The binder covers a patch of a bacterial Rrf2 family transcriptional regulator formed by the target's first helix, a later helix and the loop leading into that later helix. A phenylalanine, a tyrosine and a proline lie here among lysines and acidic side chains.

Target sequence: MLGKTTEYAIRSLVYIYIQNLKGERPGFKEIARNIDSPEGFTGKVLQIVTRAGLVSSMKGRGGGFFFDNSEKSLSLLEVINVTEGQEFFHKCGFGLKSCDAQNPCPMHDEYVAVRQSFYSLVNRLTIQSLASKVSQNKAVLKRLEITESSID

Starting minibinder, 81 residues: NPDTLDGLIEELERRGKNFMSEEALEELRKLLYEKAKSNEELVELLKDLLSQPMPDEDVDVKAYEAMHNRMERVIEIVKNQ

Predicted starting complex, target first:
């Protein structure tokens, strides 16, 4: 459902928020390493979310990515609107240019129900609520590296 | 030399940070050294991937995503050789 741009945007923003709570402002190379994402792609993703005002950045010593107001939450819906476009929840699930109740695709009724449930989910979830789960070790931002033991 | 496997892998590692994580790059490098020397199809796949450099302009992120997805498919192809 979501593209890689959105996936890395969400994981990056969660990581930034966690570090900001510790008083740290991570740069894009640190972010990419800690979410196991490509540096160049992550840099472009962060450029997009910064230009849209979802997160701030500062250059130079003491700089990096940060949220201006730690009391304000950022919903996943807001992120998805930026990275996928505002038409994302209006797209036809069958691939037609447009689909509505008066000109439905063959799967319209069932697809609308799924889309509405997904919309409700991402409207409730926030970067901050996801960050809380990660900080409590109830979720991860990357797959843990499995180290093979020596045979002996 | 960019026409050799060693040169292609070196170029892939240098540019791959834009499109692959460090862990994925290391995995691909190991797989290519193991498998691609005797597999002309994999060498041609690498040449095709590297022939499409990303512009340094104000770049559509969709081009980054497309290359990322293509490189993930390359890893799967190489694993299955």
């Amino acid at each position: 459902m979501l593209g890689k741009t959105t996936e890395y945007a969400i994981r990056s923003l969660v990581y930034i928020y966690i570090q900001n709570l510790k008083g740290e402002r991570p740069g894009f190379k640190e972010i990419a390493r800690n979410i196991d994402s490509p540096e160049g792609f992550t840099g472009k993703v962060l450029q997009i979310v910064t230009r849209a005002g979802l997160v701030s950045s500062m250059k130079g010593r003491g700089g990096g990515f940060f949220f201006d107001n730690s009391e304000k939450s950022l919903s996943l819906l807001e992120v998805i609107n930026v990275t996928e476009g505002q038409e994302f929840f209006h797209k036809c699930g069958f691939g037609l240019k447009s689909c509505d109740a008066q000109n439905p695709c063959p799967m319209h009724d069932e697809y609308v129900a799924v889309r509405q449930s997904f919309y409700s989910l991402v409207n409730r979830l926030t970067i901050q609520s996801l960050a809380s789960k990660v900080s409590q070790n109830k979720a991860v931002l990357k797959r843990l590296e499995i180290t093979e033991s020596s045979i002996d | 030399n960019p026409d050799t496997l060693d040169g292609l892998i070196e170029e892939l590692e240098r540019r791959g940070k834009n499109f692959m994580s460090e862990e994925a790059l290391e995995e691909l490098r190991k797989l290519l050294y193991e498998k691609a020397k005797s597999n002309e199809e994999l060498v041609e796949l690498l040449k095709d991937l590297l022939s499409q450099p990303m512009p340094d302009e104000d770049v559509d992120v969709k081009a980054y995503e497309a290359m990322h997805n293509r490189m993930e498919r390359v890893i799967e192809i190489v694993k299955n050789q």

All structures and effects on binding described here are computed rather than measured. Each round makes one mutation in the binder and compares the variant with the reference, the best design so far.

Round 1. What does K17R, in the binder's first helix, do?

Prediction: The modelled interface is essentially unchanged, so K17 stays. The lysine's backbone hydrogen-bonds to the backbone of target E39, whereas arginine only brushes target P38, E39 and G40. Neither side chain appears to contribute much.

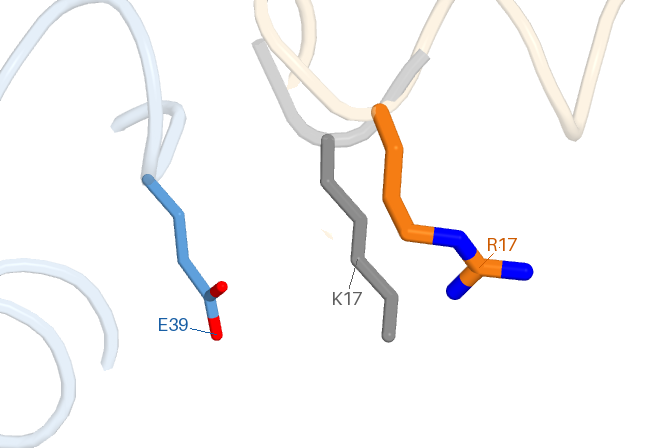
K17R beside target E39, with the old side chain in gray, the new one in orange and the target in blue. Throughout, dashed lines are the polar contacts of just the one model drawn; only those that persist from model to model count as bonds in the text.

Round 2. How does E65R, in the binder's fourth helix, fare?

Prediction: The modelled interface deteriorates, and E65 stays. The glutamate rests against target G3, K4 and F41, and hydrogen-bonds to T5 and the backbone of K4. The variant cannot be placed reliably on the target, perhaps because an arginine side chain cannot accept those bonds.

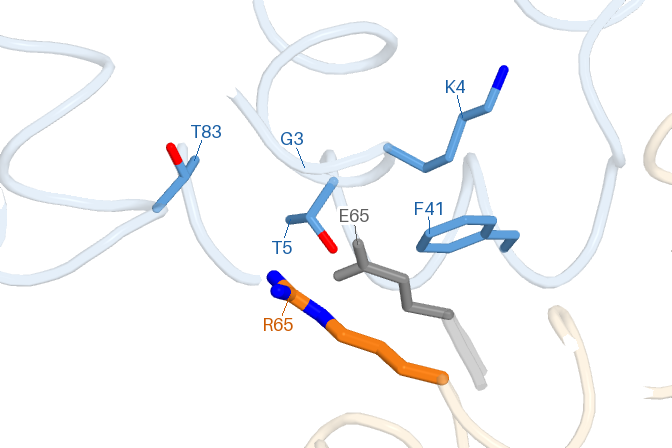
E65R laid onto the reference pose, with target G3, K4, T5, F41 and T83.

Round 3. What follows from N18D in the first helix?

Prediction: The modelled interface holds steady, and the reference keeps N18. Both residues lie against target G40 and form a backbone hydrogen bond with F41. Aspartate adds a backbone bond to G40, with no evident benefit.

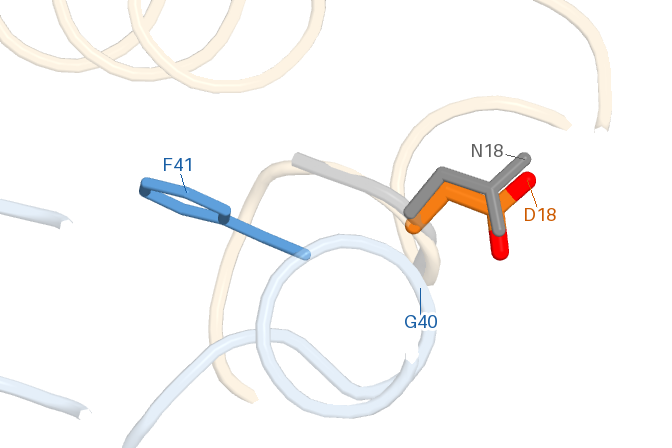
N18D with target G40 and F41.

Round 4. What is the effect of H68F in the fourth helix?

Prediction: The modelled interface deteriorates, so H68 remains. Histidine nestles among target K4, Y8, P38 and F41 and hydrogen-bonds to Y8. Phenylalanine offers a ring with no polar atom for that bond. This is a plausible cause, although the variant's position on the target is uncertain.

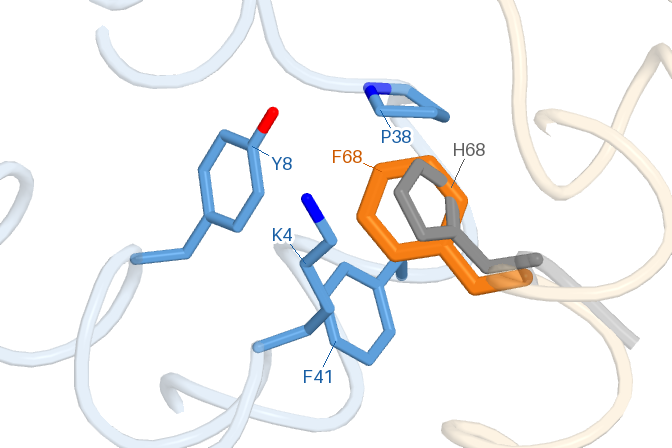
H68F among target K4, Y8, P38 and F41.

Round 5. What happens with Y64D, one turn earlier in that helix?

Prediction: With aspartate the modelled interface deteriorates, and Y64 is retained. The tyrosine covers target G40, F41 and K44, a surface that a short, charged side chain probably cannot span. No dependable binding arrangement emerges for the variant.

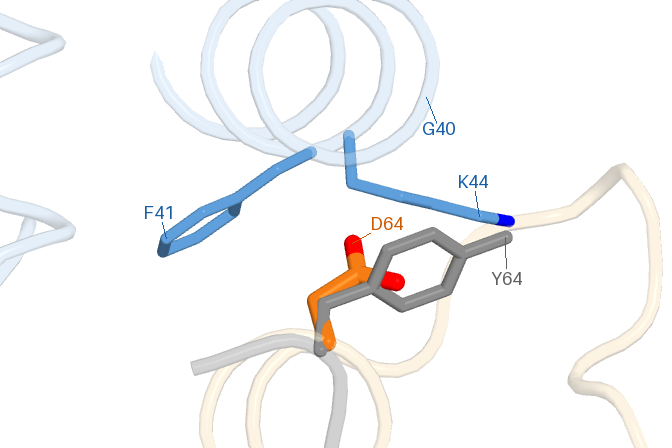
Y64D laid onto the reference pose, with target G40, F41 and K44.

Round 6. How does M20W, in the loop after the binder's first helix, compare?

Prediction: The modelled interface deteriorates, and the mutation is dropped. Methionine only grazes target P38, and the variant has no trustworthy placement, so contacts reveal little. Tryptophan may be too bulky for this loop.

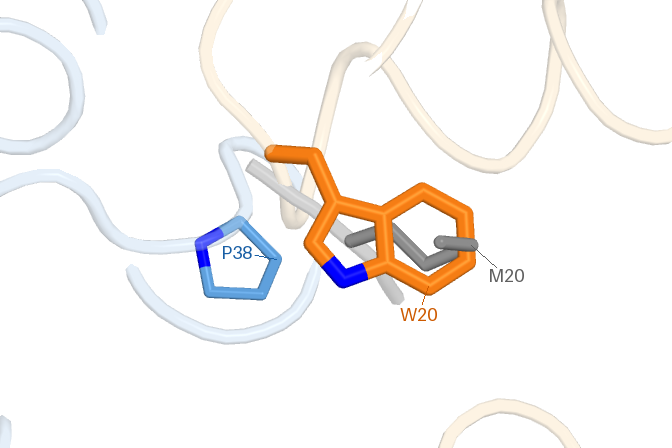
M20W laid onto the reference pose, with target P38.

Round 7. What does Y64Q do?

Prediction: Again the modelled interface deteriorates, leaving Y64 in place. Where the variant would sit is unclear. Since neutral glutamine is disfavored as well as aspartate, losing the ring against target G40, F41 and K44 seems a better explanation than charge alone.

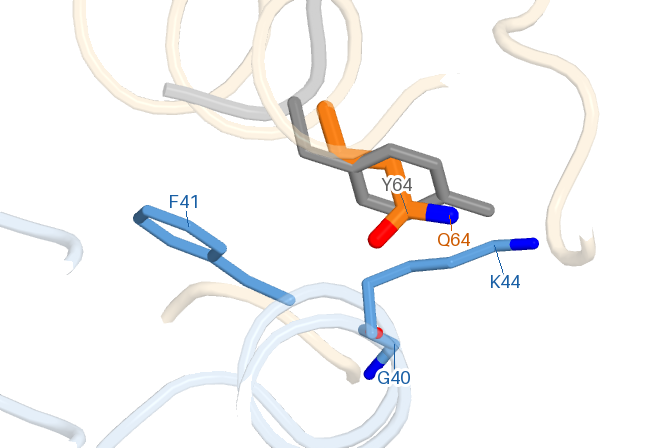
Y64Q laid onto the reference pose, with target G40, F41 and K44.

Round 8. What comes of E65Q?

Prediction: The modelled interface deteriorates, so E65 is kept. Glutamine has nearly the shape of glutamate, yet the variant finds no convincing fit. Target K4 and T5 lie at the start of a helix, where exposed backbone NH groups generally favor a negative partner, so the charge itself probably matters.

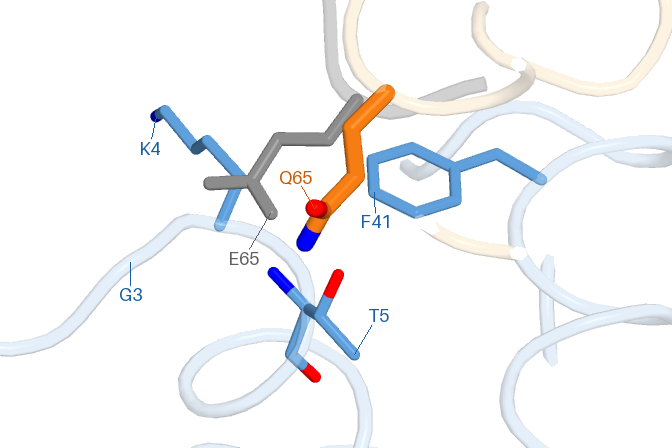
E65Q laid onto the reference pose, with target G3, K4, T5 and F41.

Round 9. How does E23S, in the binder's second helix, fare?

Prediction: The modelled interface improves greatly, and this variant becomes the reference. The glutamate presses against target D36 and lies near E145, bringing negative charges together. Serine instead hydrogen-bonds to D36. The gain likely comes from exchanging repulsion for a small, neutral hydrogen-bond donor.

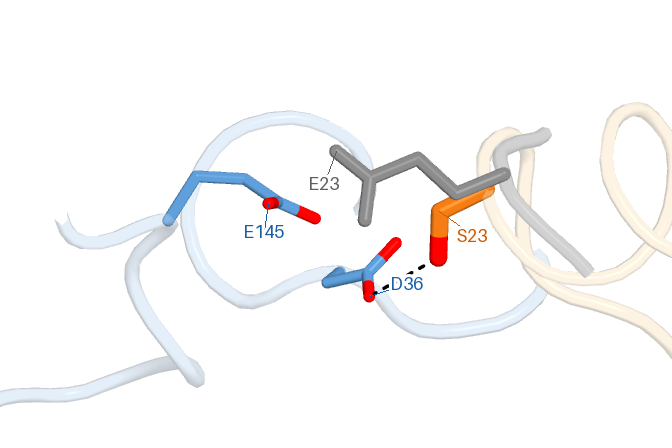
E23S with target D36 and E145.

Round 10. With S23 in place, what does M20L do?

Prediction: The modelled interface improves, and L20 joins the reference. Leucine, like methionine, makes only glancing contact with target P38, while the salt bridge from binder E72 to target K4 is lost. These contacts do not explain the gain, though leucine may suit the loop's shape better.

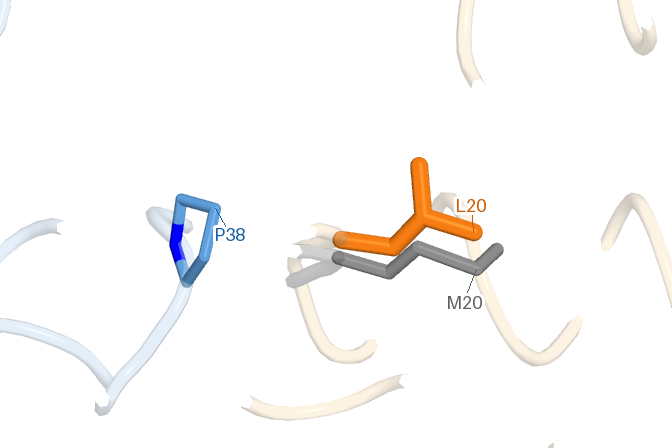
M20L beside target P38.

Round 11. What is the effect of K17H?

Prediction: There is no appreciable change in the modelled interface, and K17 stays. In this reference, the lysine's backbone hydrogen-bonds to the backbones of target E39 and G40, and histidine does the same. Together with K17R, this suggests that the side chain matters little here.

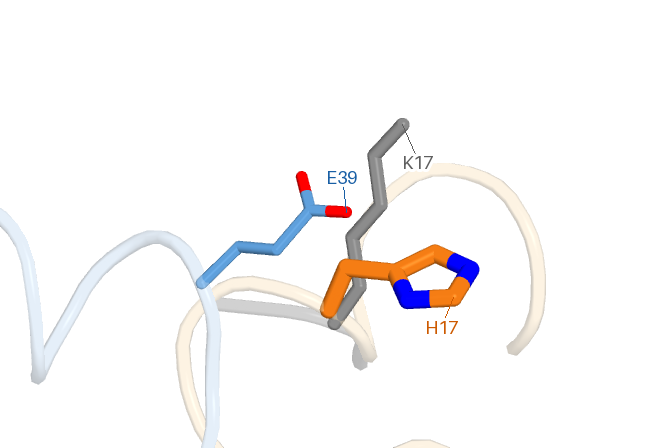
K17H beside target E39.

Round 12. What happens with L20F?

Prediction: The modelled interface deteriorates sharply, so L20 remains. Phenylalanine also just skims target P38. Elsewhere, binder K17 loses its backbone bond to target G40, and binder E72 regains its salt bridge to target K4. As with tryptophan, a large aromatic group may disturb the loop, but the direct contacts do not account for so large an effect.

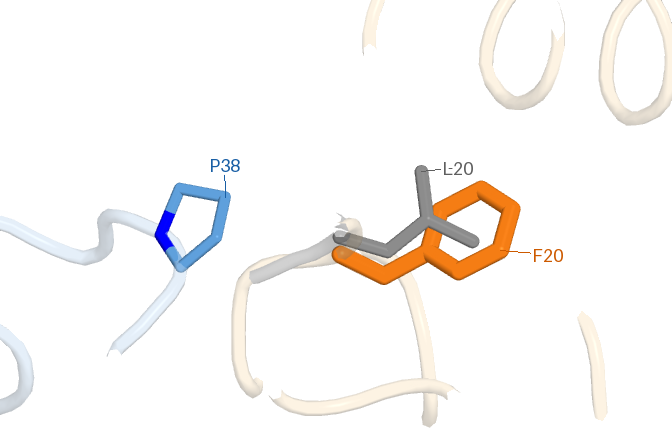
L20F beside target P38.

Round 13. How does N18L compare?

Prediction: With leucine the modelled interface deteriorates, and N18 is retained. The backbone bond to target F41 survives, but the close fit against G40 is lost. Asparagine and aspartate both make that fit, which suggests a preference for a compact polar side chain.

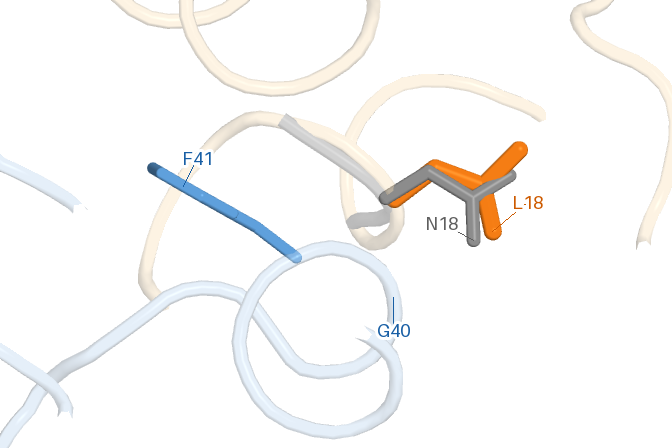
N18L with target G40 and F41.

Round 14. What follows from H68D?

Prediction: The modelled interface deteriorates severely, and H68 stays. Aspartate still touches target K4 and F41 and hydrogen-bonds to Y8, and both it and binder E72 gain salt bridges to K4. However, it no longer packs against Y8 or P38. Taken with H68F, this implies that the site favors a ring and a hydrogen-bonding group together.

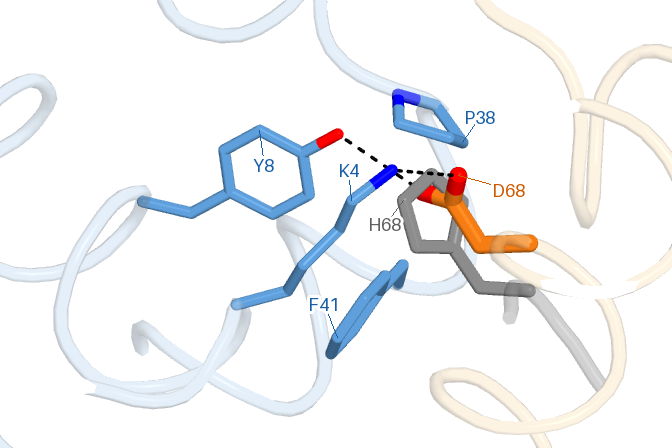
H68D among target K4, Y8, P38 and F41.

Round 15. What does V59A, in the loop before the binder's fourth helix, do?

Prediction: The modelled interface improves by a wide margin, and A59 enters the reference. Either residue hydrogen-bonds through its backbone to target K44, and binder K17 loses its backbone bond to target G40. The contacts leave the gain unexplained; a smaller side chain might let the loop settle more easily.

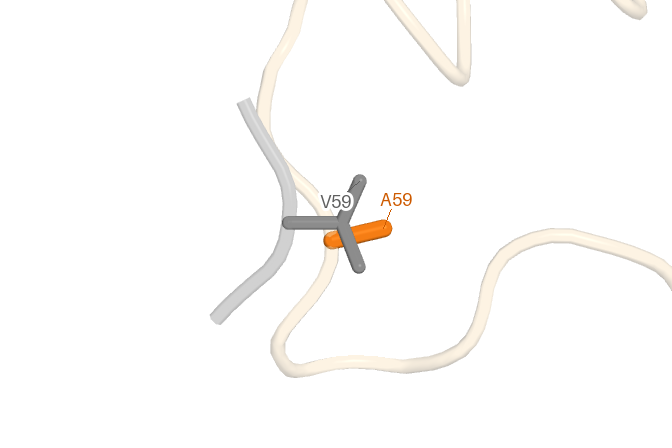
V59A, with no target residue near enough to be drawn.

Round 16. How does S21L, in the loop after the first helix, fare?

Prediction: The modelled interface deteriorates steeply, so S21 is kept. Serine tucks against target D36 and S37 and hydrogen-bonds to D36. The variant cannot be positioned with any certainty, probably because leucine removes the hydroxyl and puts nonpolar bulk beside a charged group.

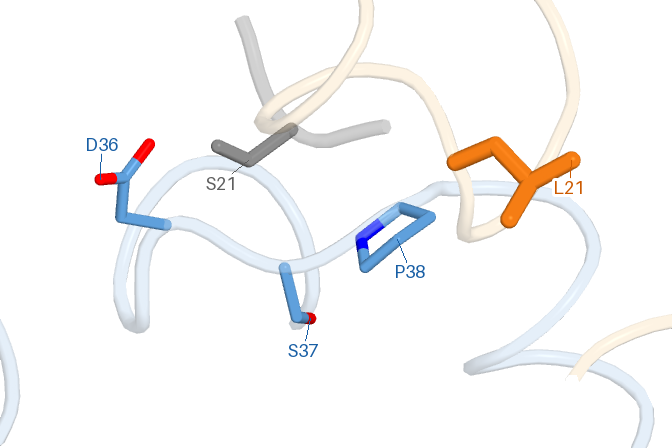
S21L laid onto the reference pose, with target D36, S37 and P38.

The best design of the series carries M20L, E23S and V59A. Its interface is confidently predicted and ranks far above that of the starting design.

Final sequence: NPDTLDGLIEELERRGKNFLSESALEELRKLLYEKAKSNEELVELLKDLLSQPMPDEDADVKAYEAMHNRMERVIEIVKNQ

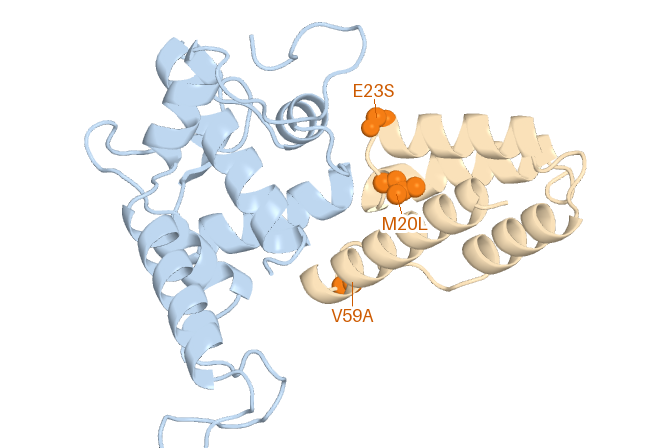
The whole final complex, with the target in pale blue, the binder in pale orange and the side chains changed by M20L, E23S and V59A as orange spheres.

The predictions favor a binder whose fourth helix surrounds target F41 with V61, Y64, E65 and H68. Position 64 appears to need a large ring against target G40, F41 and K44. Position 65 does best with a negative hydrogen-bond acceptor facing target K4 and T5, and position 68 with a polar ring that both packs against target Y8 and bonds to it. Binder V61 adds nonpolar contact reaching target V45 and I48, although no round varies it.

Beside target D36, the predictions favor small hydrogen-bond donors, with serine at binder positions 21 and 23. Position 18 suits asparagine or aspartate, while position 17 tolerates lysine, arginine or histidine. In the binder's loops, leucine at 20 and alanine at 59 are preferred, for reasons the contacts do not reveal.

The predictions argue against an acidic residue at 23, aromatics at 20, leucine at 18 or 21, and giving up the ring at 64, the negative charge at 65 or the histidine at 68. Added salt bridges to target K4 are not expected to make up for a poorer fit.